User: An arginine in a loop near the C-terminus stands out in this site, on a purine nucleoside phosphorylase from an unclassified Bdellovibrionales bacterium.

The target is: MKTIQSQLLLQVPGIRHGFGTLEEPIPAGLQGAWGAKASLRQVHGAGIIELNYPGQNAESADGFFTRQVEIPTAIMTADCVPVLLARKDGKAVAAVHAGWRGTRARILRNLWDKLAAQHESPADWIAAVGPAIGSCCYNVSKELAEDFSREFKFYDHQFFLPRPLYLDLPQLNALELKSIGISQVEVLPLCTYCSQDSGGPLFNSYRRNPTEAGRQYSGLMRAQ

The starting nanobody is: EVQLLESGGGLVQPGGSLRLSCAASGRTSGIFIMAWFRQAPGKERELVSEIWTRGFIAYADSVKGRFTISRDNSKNTLYLQMNSLKPEDTAVYYCNAVRGTGFYDEEYWGQGTLVTVSS

Predicted starting complex, target first:
């Protein structure tokens, strides 16, 4: 399967976006400007960096935003949740790598605190939650499930733990986006562990192949 | 932690060929992407070609059919065979690698090797 796209993000003028796959791990719409992408050092934290120029060396961060044109704003995943965000007018974009640690540390709230400090309103933004390990496959420890139940108790427990010890990290990040006030949120119903076609798995998955699984990029950029 | 050393650049006439090499050393286990990028004076850095451990290969449209990327996993060495070179291929060519251990993904860059295509 080639690059997957959000129907919601396709409505935003002047941007290109995509979720990479095993077959096409660099989203097609970003390949032409790929050299302008920041250097990545994802650490499964909650750090957010603004991208201001092509080829910027981004220190340890798991989320990025920019108002610049022709800078691919992209993150790598293999089971963790990729979240792509855009202002409805297409004049700002963001991408977030949200693993369980980054989700627990409220990385989407940290992104929004930085954007709000720059006078952005969440009502002007939309988001897509891309392919990740789904609750169909994401068995977690009892300790982690209990910790998430306590941390996120203001949501209905069944939205993010729909059965014992199976965490719905994509849905939890969607709940976080909605609680921030993002006006529209799409969740793509694809699991990086188990989604497949006649040619095999659609995605690289760390849980399926821990040391040689590979990754896929997910990202977006403002086009000129 | 990962060092990348490019070689094989130089001056060549239009229509000529060069073969670039990039030796990876240090903590090379976990490298799953290697790539060539280039940057001409006054231009943005651009992808030339990329090879993933699981078989994905990408080429920039401007080099398709002329350049071939390959990797010798036993030597941790990346190659770029450049044929039918044009003046527009003049640039500093950079080796790039991505390493992951499941918890950390980092990019590494070489210092670059200059390719000049000129009569």
């Amino acid at each position: 399967m080639k690059t997957i796209q959000s129907q919601l993000l396709l409505q935003v003028p002047g941007i290109r976006h995509g979720f990479g796959t095993l077959e096409e791990p660099i989203p097609a719409g970003l390949q032409g400007a790929w050299g302008a992408k920041a250097s990545l050092r994802q650490v499964h934290g909650a750090g957010i960096i603004e991208l201001n120029y092509p080829g910027q060396n981004a220190e340890s961060a798991d989320g990025f935003f920019t108002r610049q044109v022709e800078i691919p704003t992209a993150i790598m995943t293999a089971d963790c949740v990729p979240v792509l965000l855009a202002r409805k007018d297409g004049k700002a974009v963001a991408a977030v790598h949200a693993g369980w640690r980054g989700t627990r540390a409220r990385i989407l709230r940290n992104l929004w605190d930085k954007l709000a400090a720059q006078h952005e309103s969440p009502a002007d933004w939309i988001a897509a939650v891309g392919p990740a390990i789904g609750s169909c496959c994401y068995n977690v420890s009892k300790e982690l499930a209990e910790d998430f139940s306590r941390e996120f108790k203001f949501y209905d427990h069944q939205f993010f733990l729909p059965r014992p010890l199976y965490l719905d990290l994509p849905q939890l990040n969607a709940l976080e986006l909605k609680s921030i006030g993002i006006s529209q949120v799409e969740v793509l119903p694809l699991c990086t562990y188990c989604s497949q076609d006649s040619g095999g798995p659609l995605f690289n998955s760390y849980r399926r192949n821990p040391t040689e699984a590979g990754r896929q990029y997910s990202g977006l950029m403002r086009a000129q | 932690e990962v060092q990348l050393l490019e070689s094989g650049g130089g001056l060549v006439q239009p229509g000529g060929s060069l073969r670039l090499s990039c030796a990876a050393s240090g903590r090379t286990s976990g490298i799953f992407i290697m790539a060539w990028f280039r940057q001409a004076p006054g231009k943005e850095r651009e992808l030339v070609s990329e090879i993933w451990t699981r078989g994905f290969i990408a080429y920039a449209d401007s080099v398709k059919g002329r350049f071939t990327i390959s990797r010798d996993n036993s030597k941790n060495t990346l190659y770029l065979q450049m044929n039918s070179l044009k003046p527009e291929d003049t640039a500093v060519y950079y080796c790039n690698a991505v390493r992951g251990t499941g918890f950390y993904d980092e990019e590494y860059w070489g210092q670059g090797t200059l390719v000049t295509v000129s009569s």

How do they meet?

Model: The complexes are modeled, so every contact and binding outcome here is a prediction. Numbering runs sequentially along each chain, without an antibody scheme.

That arginine, the target's R215, forms a salt bridge with the binder's D105 in CDR3, while F32 in CDR1 rests against it and the target's M76. In CDR2, W52 and F56 cover the target's loop around P25. CDR3 also runs along target residues 40 to 44.

User: What happens with F32W/F103L?

Model: It scores far below the starting design, which remains the parent. Originally the binder's F32 lies against the target's M76 and R215, and the backbone of F103 in CDR3 hydrogen-bonds to the target's H44. The variant has no reliable predicted placement, so its contacts cannot be read. Tryptophan may be too bulky, or leucine a poor substitute for a ring, but the effects cannot be separated.

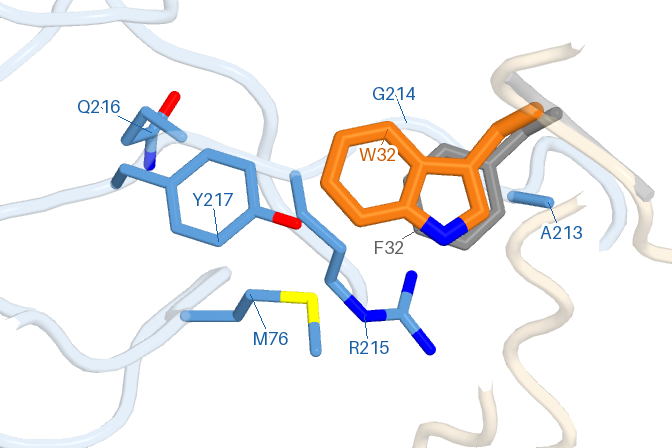
F32W near the target's M76 and R215, with the old side chain gray, the new one orange and target residues blue. The close-ups each come from a single predicted structure, whose polar contacts are dashed; only those that persist from model to model count as bonds in the text.

User: And I57T/E107D?

Model: This design scores above the parent and replaces it. Position 57 in CDR2 has no consistent target contact either way. In CDR3, E107 has a salt bridge to the target's K37 and hydrogen bonds to L40 and Y217, whereas the shorter aspartate only grazes S39 and L40.

Elsewhere, the binder's L47 gains contact with the target's G35, while E44 leaves the target's P54, W52 leaves R215 and D105 leaves M76. These contacts do not explain the improvement, and neither change can be credited alone.

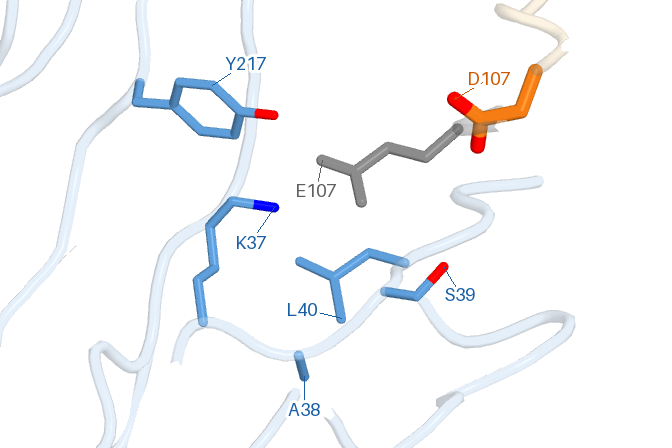
E107D beside the target's K37, S39, L40 and Y217.

User: How does G100E do on that parent?

Model: It scores below the parent and is dropped. The CDR3 glycine only brushes the target's A213 and R215, while glutamate lies against R215 and forms a salt bridge. The binder's E44 and D61 also gain contacts. Glycine may allow a loop shape that glutamate strains, a cost that an added charge pair need not repay.

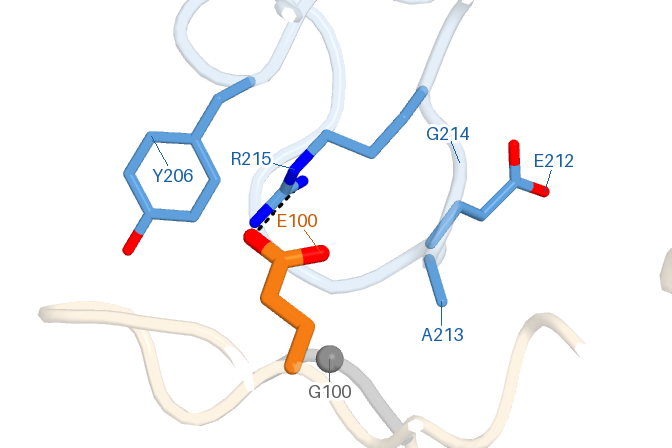
G100E next to the target's A213 and R215.

User: What about Y104F?

Model: The design scores about level with the parent, so tyrosine stays. In this parent, Y104 in CDR3 skims the target's Q42. Phenylalanine settles against V43, while the binder's L47 loses contact with G35. The hydroxyl appears to contribute little.

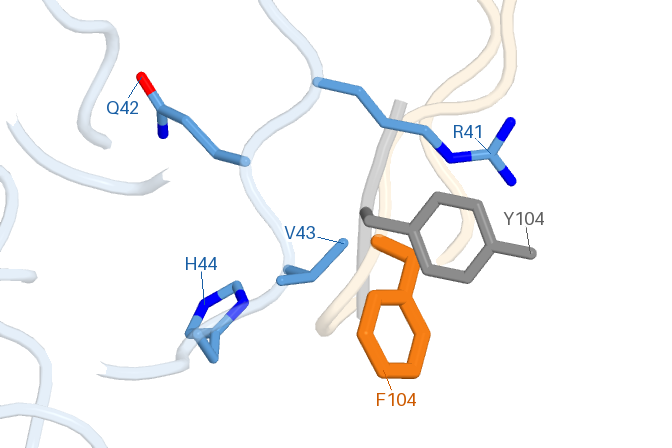
Y104F alongside the target's R41, Q42, V43 and H44.

User: What does W52R/G100E do?

Model: It scores far below the parent and is discarded. The binder's W52 covers the target's P25, I26 and Y217, and G100 lies lightly against A213 and R215. With both replaced, the model finds no convincing complex. G100E alone is a smaller setback, which suggests that losing the tryptophan adds to the damage.

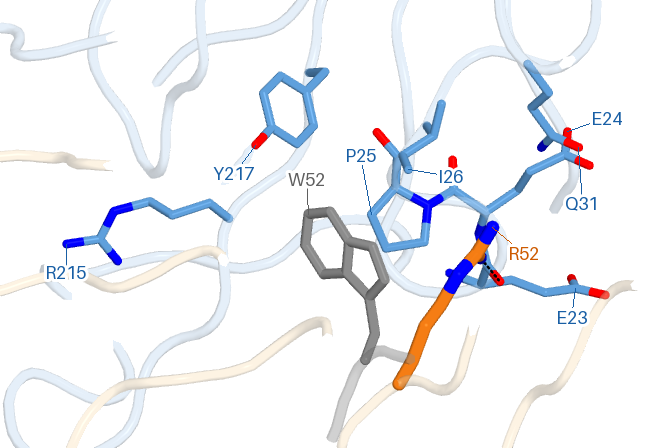
W52R among the target's P25, I26, R215 and Y217.

User: How about A58I?

Model: A58I scores above the parent and is carried forward with I57T/E107D. The CDR2 alanine hardly reaches the target's I26, but isoleucine fits against I26, Q31 and W34. A larger, branched hydrocarbon plausibly fills space between the target's loop and helix and buries nonpolar surface. The gain comes despite the loss of a hydrogen bond from the binder's E50 to W34.

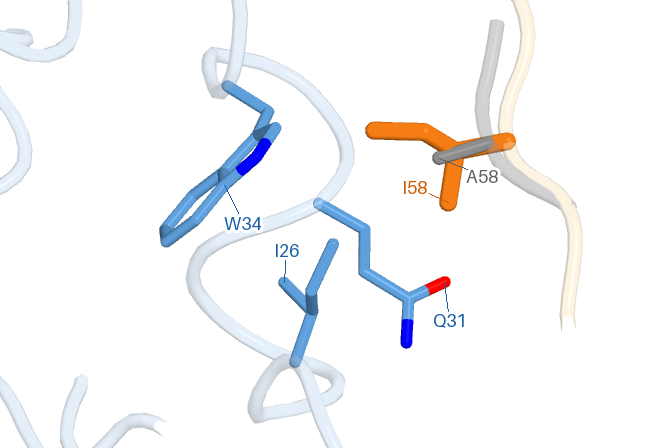
A58I facing the target's I26, Q31 and W34.

User: Where does F32Y/F103N land?

Model: It scores below the new parent, and both phenylalanines stay. Tyrosine at 32 keeps the same target neighbors, M76, A213 and R215. Asparagine at 103 touches the target's H44 but lacks F103's backbone hydrogen bond to it and its contact with R101. The binder's L47 also leaves G35. The losses at 103 offer an explanation, although the added hydroxyl at 32 could also carry a cost.

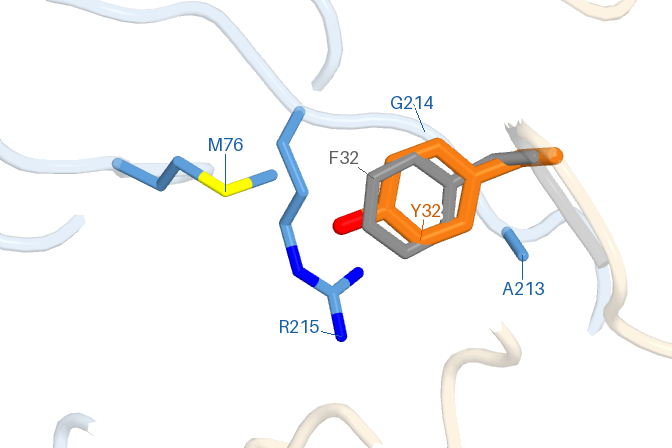
F32Y by the target's M76, A213 and R215.

User: And T101K/Y104F?

Model: There is little difference from the parent, so neither change is kept. Threonine and lysine at the binder's position 101, in CDR3, both make only glancing contact with the target's R215. At 104, tyrosine now rests on the target's R41 and V43, and phenylalanine on V43 and H44. The binder's F103 trades the target's R101 for Y206. Again, either ring seems acceptable at 104.

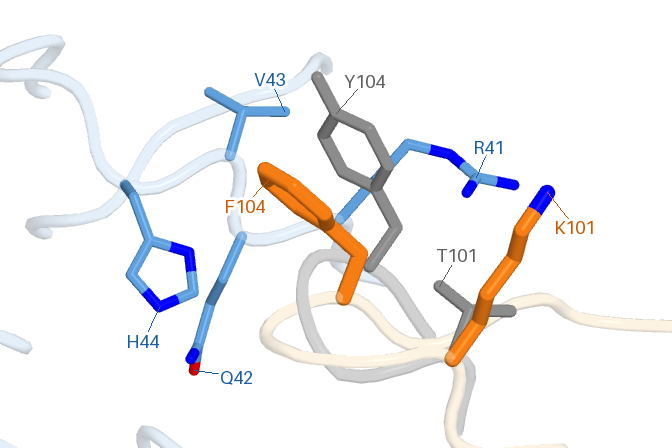
Y104F, from the T101K/Y104F design, near the target's R41, V43 and H44.

User: What does W52R do by itself?

Model: On its own it scores far below the parent, which is retained. The tryptophan spans the target's P25, I26 and Y217, and with arginine there is again no dependable binding arrangement. This time the loss belongs to one change. A broad aromatic face probably suits that largely nonpolar patch, whereas arginine is flexible and brings a positive charge near the target's R215.

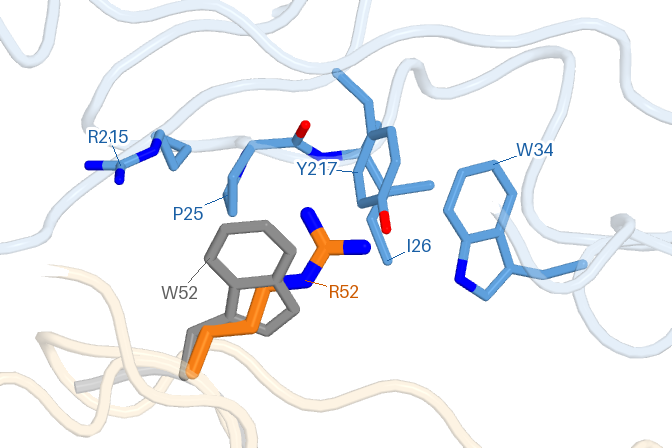
W52R, with the variant laid onto the parent's pose, near the target's P25, I26 and Y217.

User: How does R54Y fare?

Model: It scores below the parent and is set aside. R54 in CDR2 leans on the target's L22. Tyrosine gives up that contact and only approaches N204 and E212, while the binder's L47 loses G35. Arginine's long side chain may reach the leucine in a way a rigid ring cannot.

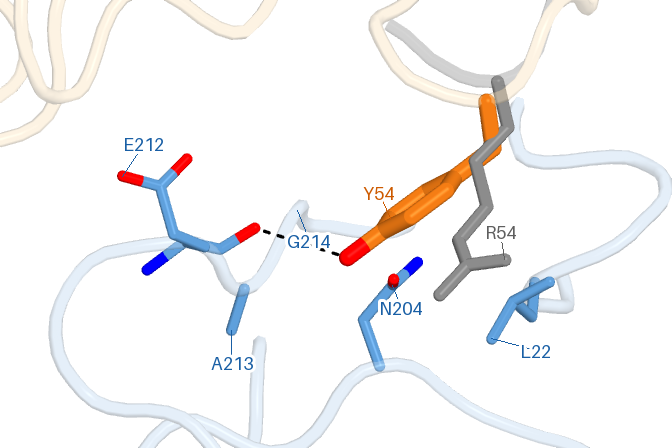
R54Y with the target's L22, N204 and E212.

User: What about R54K/Y104R?

Model: The pair scores below the parent, so it is not adopted. Lysine at 54 leaves the target's L22 for a hydrogen bond to N204 and a salt bridge with E212. At 104, a ring resting on the target's R41 and V43 gives way to a positive charge close to R41. Repulsion is a plausible cause, but both replacements at 54 also lose L22, so either change could be responsible.

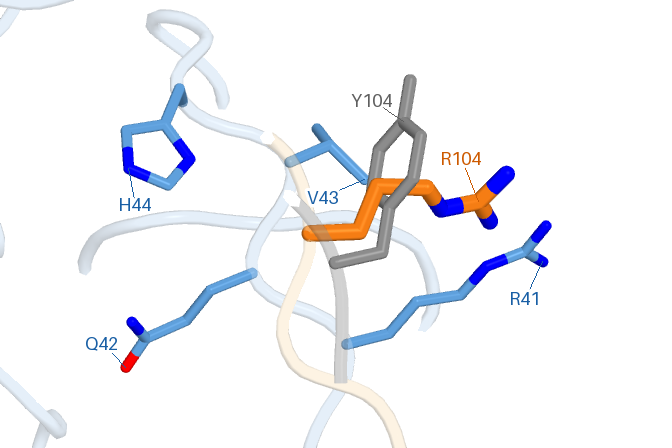
Y104R beside the target's R41 and V43.

User: And F32I?

Model: With isoleucine the design scores below the parent, and F32 is kept. The smaller side chain still meets the target's A213 and R215 but no longer reaches M76. A new hydrogen bond from the binder's Y104 to the target's R41 does not make up the difference. Being hydrophobic seems insufficient here, and the ring's reach and flat shape probably matter.

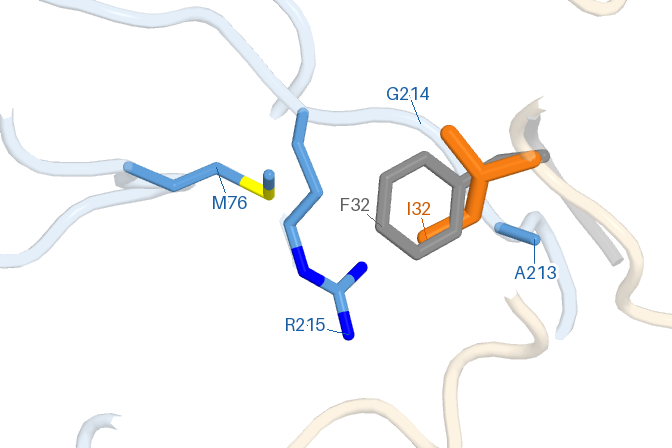
F32I near the target's M76, A213 and R215.

User: What comes of E50L?

Model: It scores far below the parent and goes no further. E50 in CDR2 is only loosely in touch with the target's I26 and W34. Leucine sits against I26, but the binder's W52 loses both I26 and Y217. The binder's L47 moves from G35 to W34, and F37 and V98 pick up contacts. Leucine may displace the neighboring tryptophan, so a residue with little direct contact can still shape the interface.

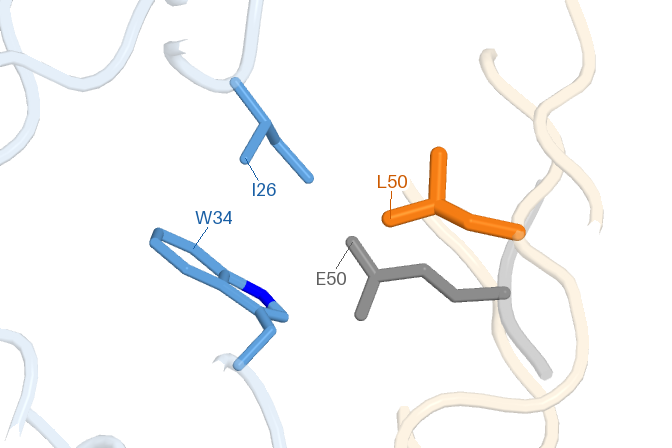
E50L next to the target's I26 and W34.

User: How does G30S/F56Y do?

Model: This design scores far below the parent, which stands. G30 in CDR1 grazes the target's A213, and serine has no lasting contact. F56 lies across the target's E24, P25 and I26, but tyrosine keeps only P25. The nanobody shifts, with its E106 meeting the target's R41 and its F103 leaving R101. The hydroxyl may fit poorly, or serine may reshape CDR1; the pair cannot tell us which.

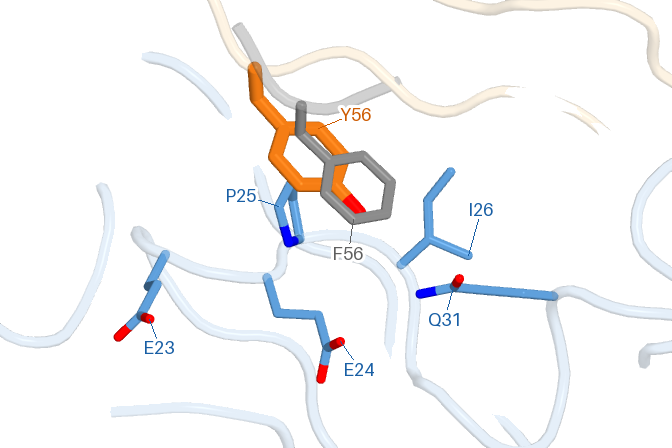
F56Y over the target's E24, P25 and I26.

User: Which design is best overall, and what does this target want?

Model: The best carries I57T/A58I/E107D. It scores far above the start and has a confidently predicted interface.

Its sequence is: EVQLLESGGGLVQPGGSLRLSCAASGRTSGIFIMAWFRQAPGKERELVSEIWTRGFTIYADSVKGRFTISRDNSKNTLYLQMNSLKPEDTAVYYCNAVRGTGFYDEDYWGQGTLVTVSS

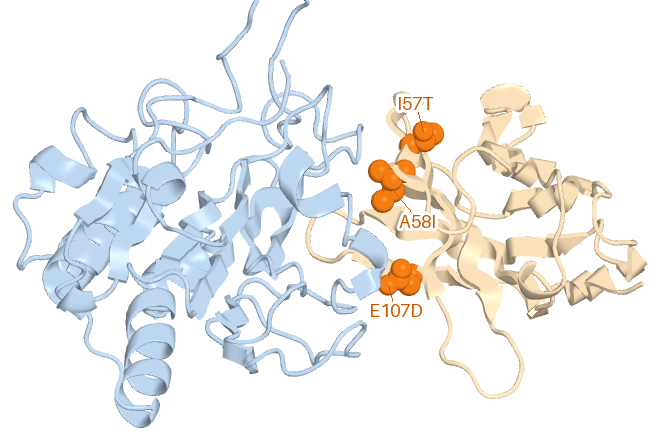
The whole final complex, with the target pale blue, the binder pale orange and the side chains that differ from the start as orange spheres.

The predictions favor broad nonpolar coverage of the target's P25 and I26 by CDR2: tryptophan at 52, phenylalanine at 56, and isoleucine at 58 reaching toward Q31 and W34. They favor keeping E50 beside that cluster and R54 against the target's L22.

Around the target's R215, the best model uses phenylalanine at 32, which also reaches M76, and a salt bridge from D105, a position left untested. In CDR3 it keeps glycine at 100, phenylalanine at 103 by the target's H44 and R101, and a ring at 104, where tyrosine and phenylalanine perform alike. T57 and D107 are supported only as a pair.

The changes to avoid for predicted binding are arginine at 52, leucine at 50, isoleucine at 32, tyrosine at 54 and glutamate at 100. A positive charge beside the target's R41 is also suspect, and a new salt bridge is no guarantee of a better design.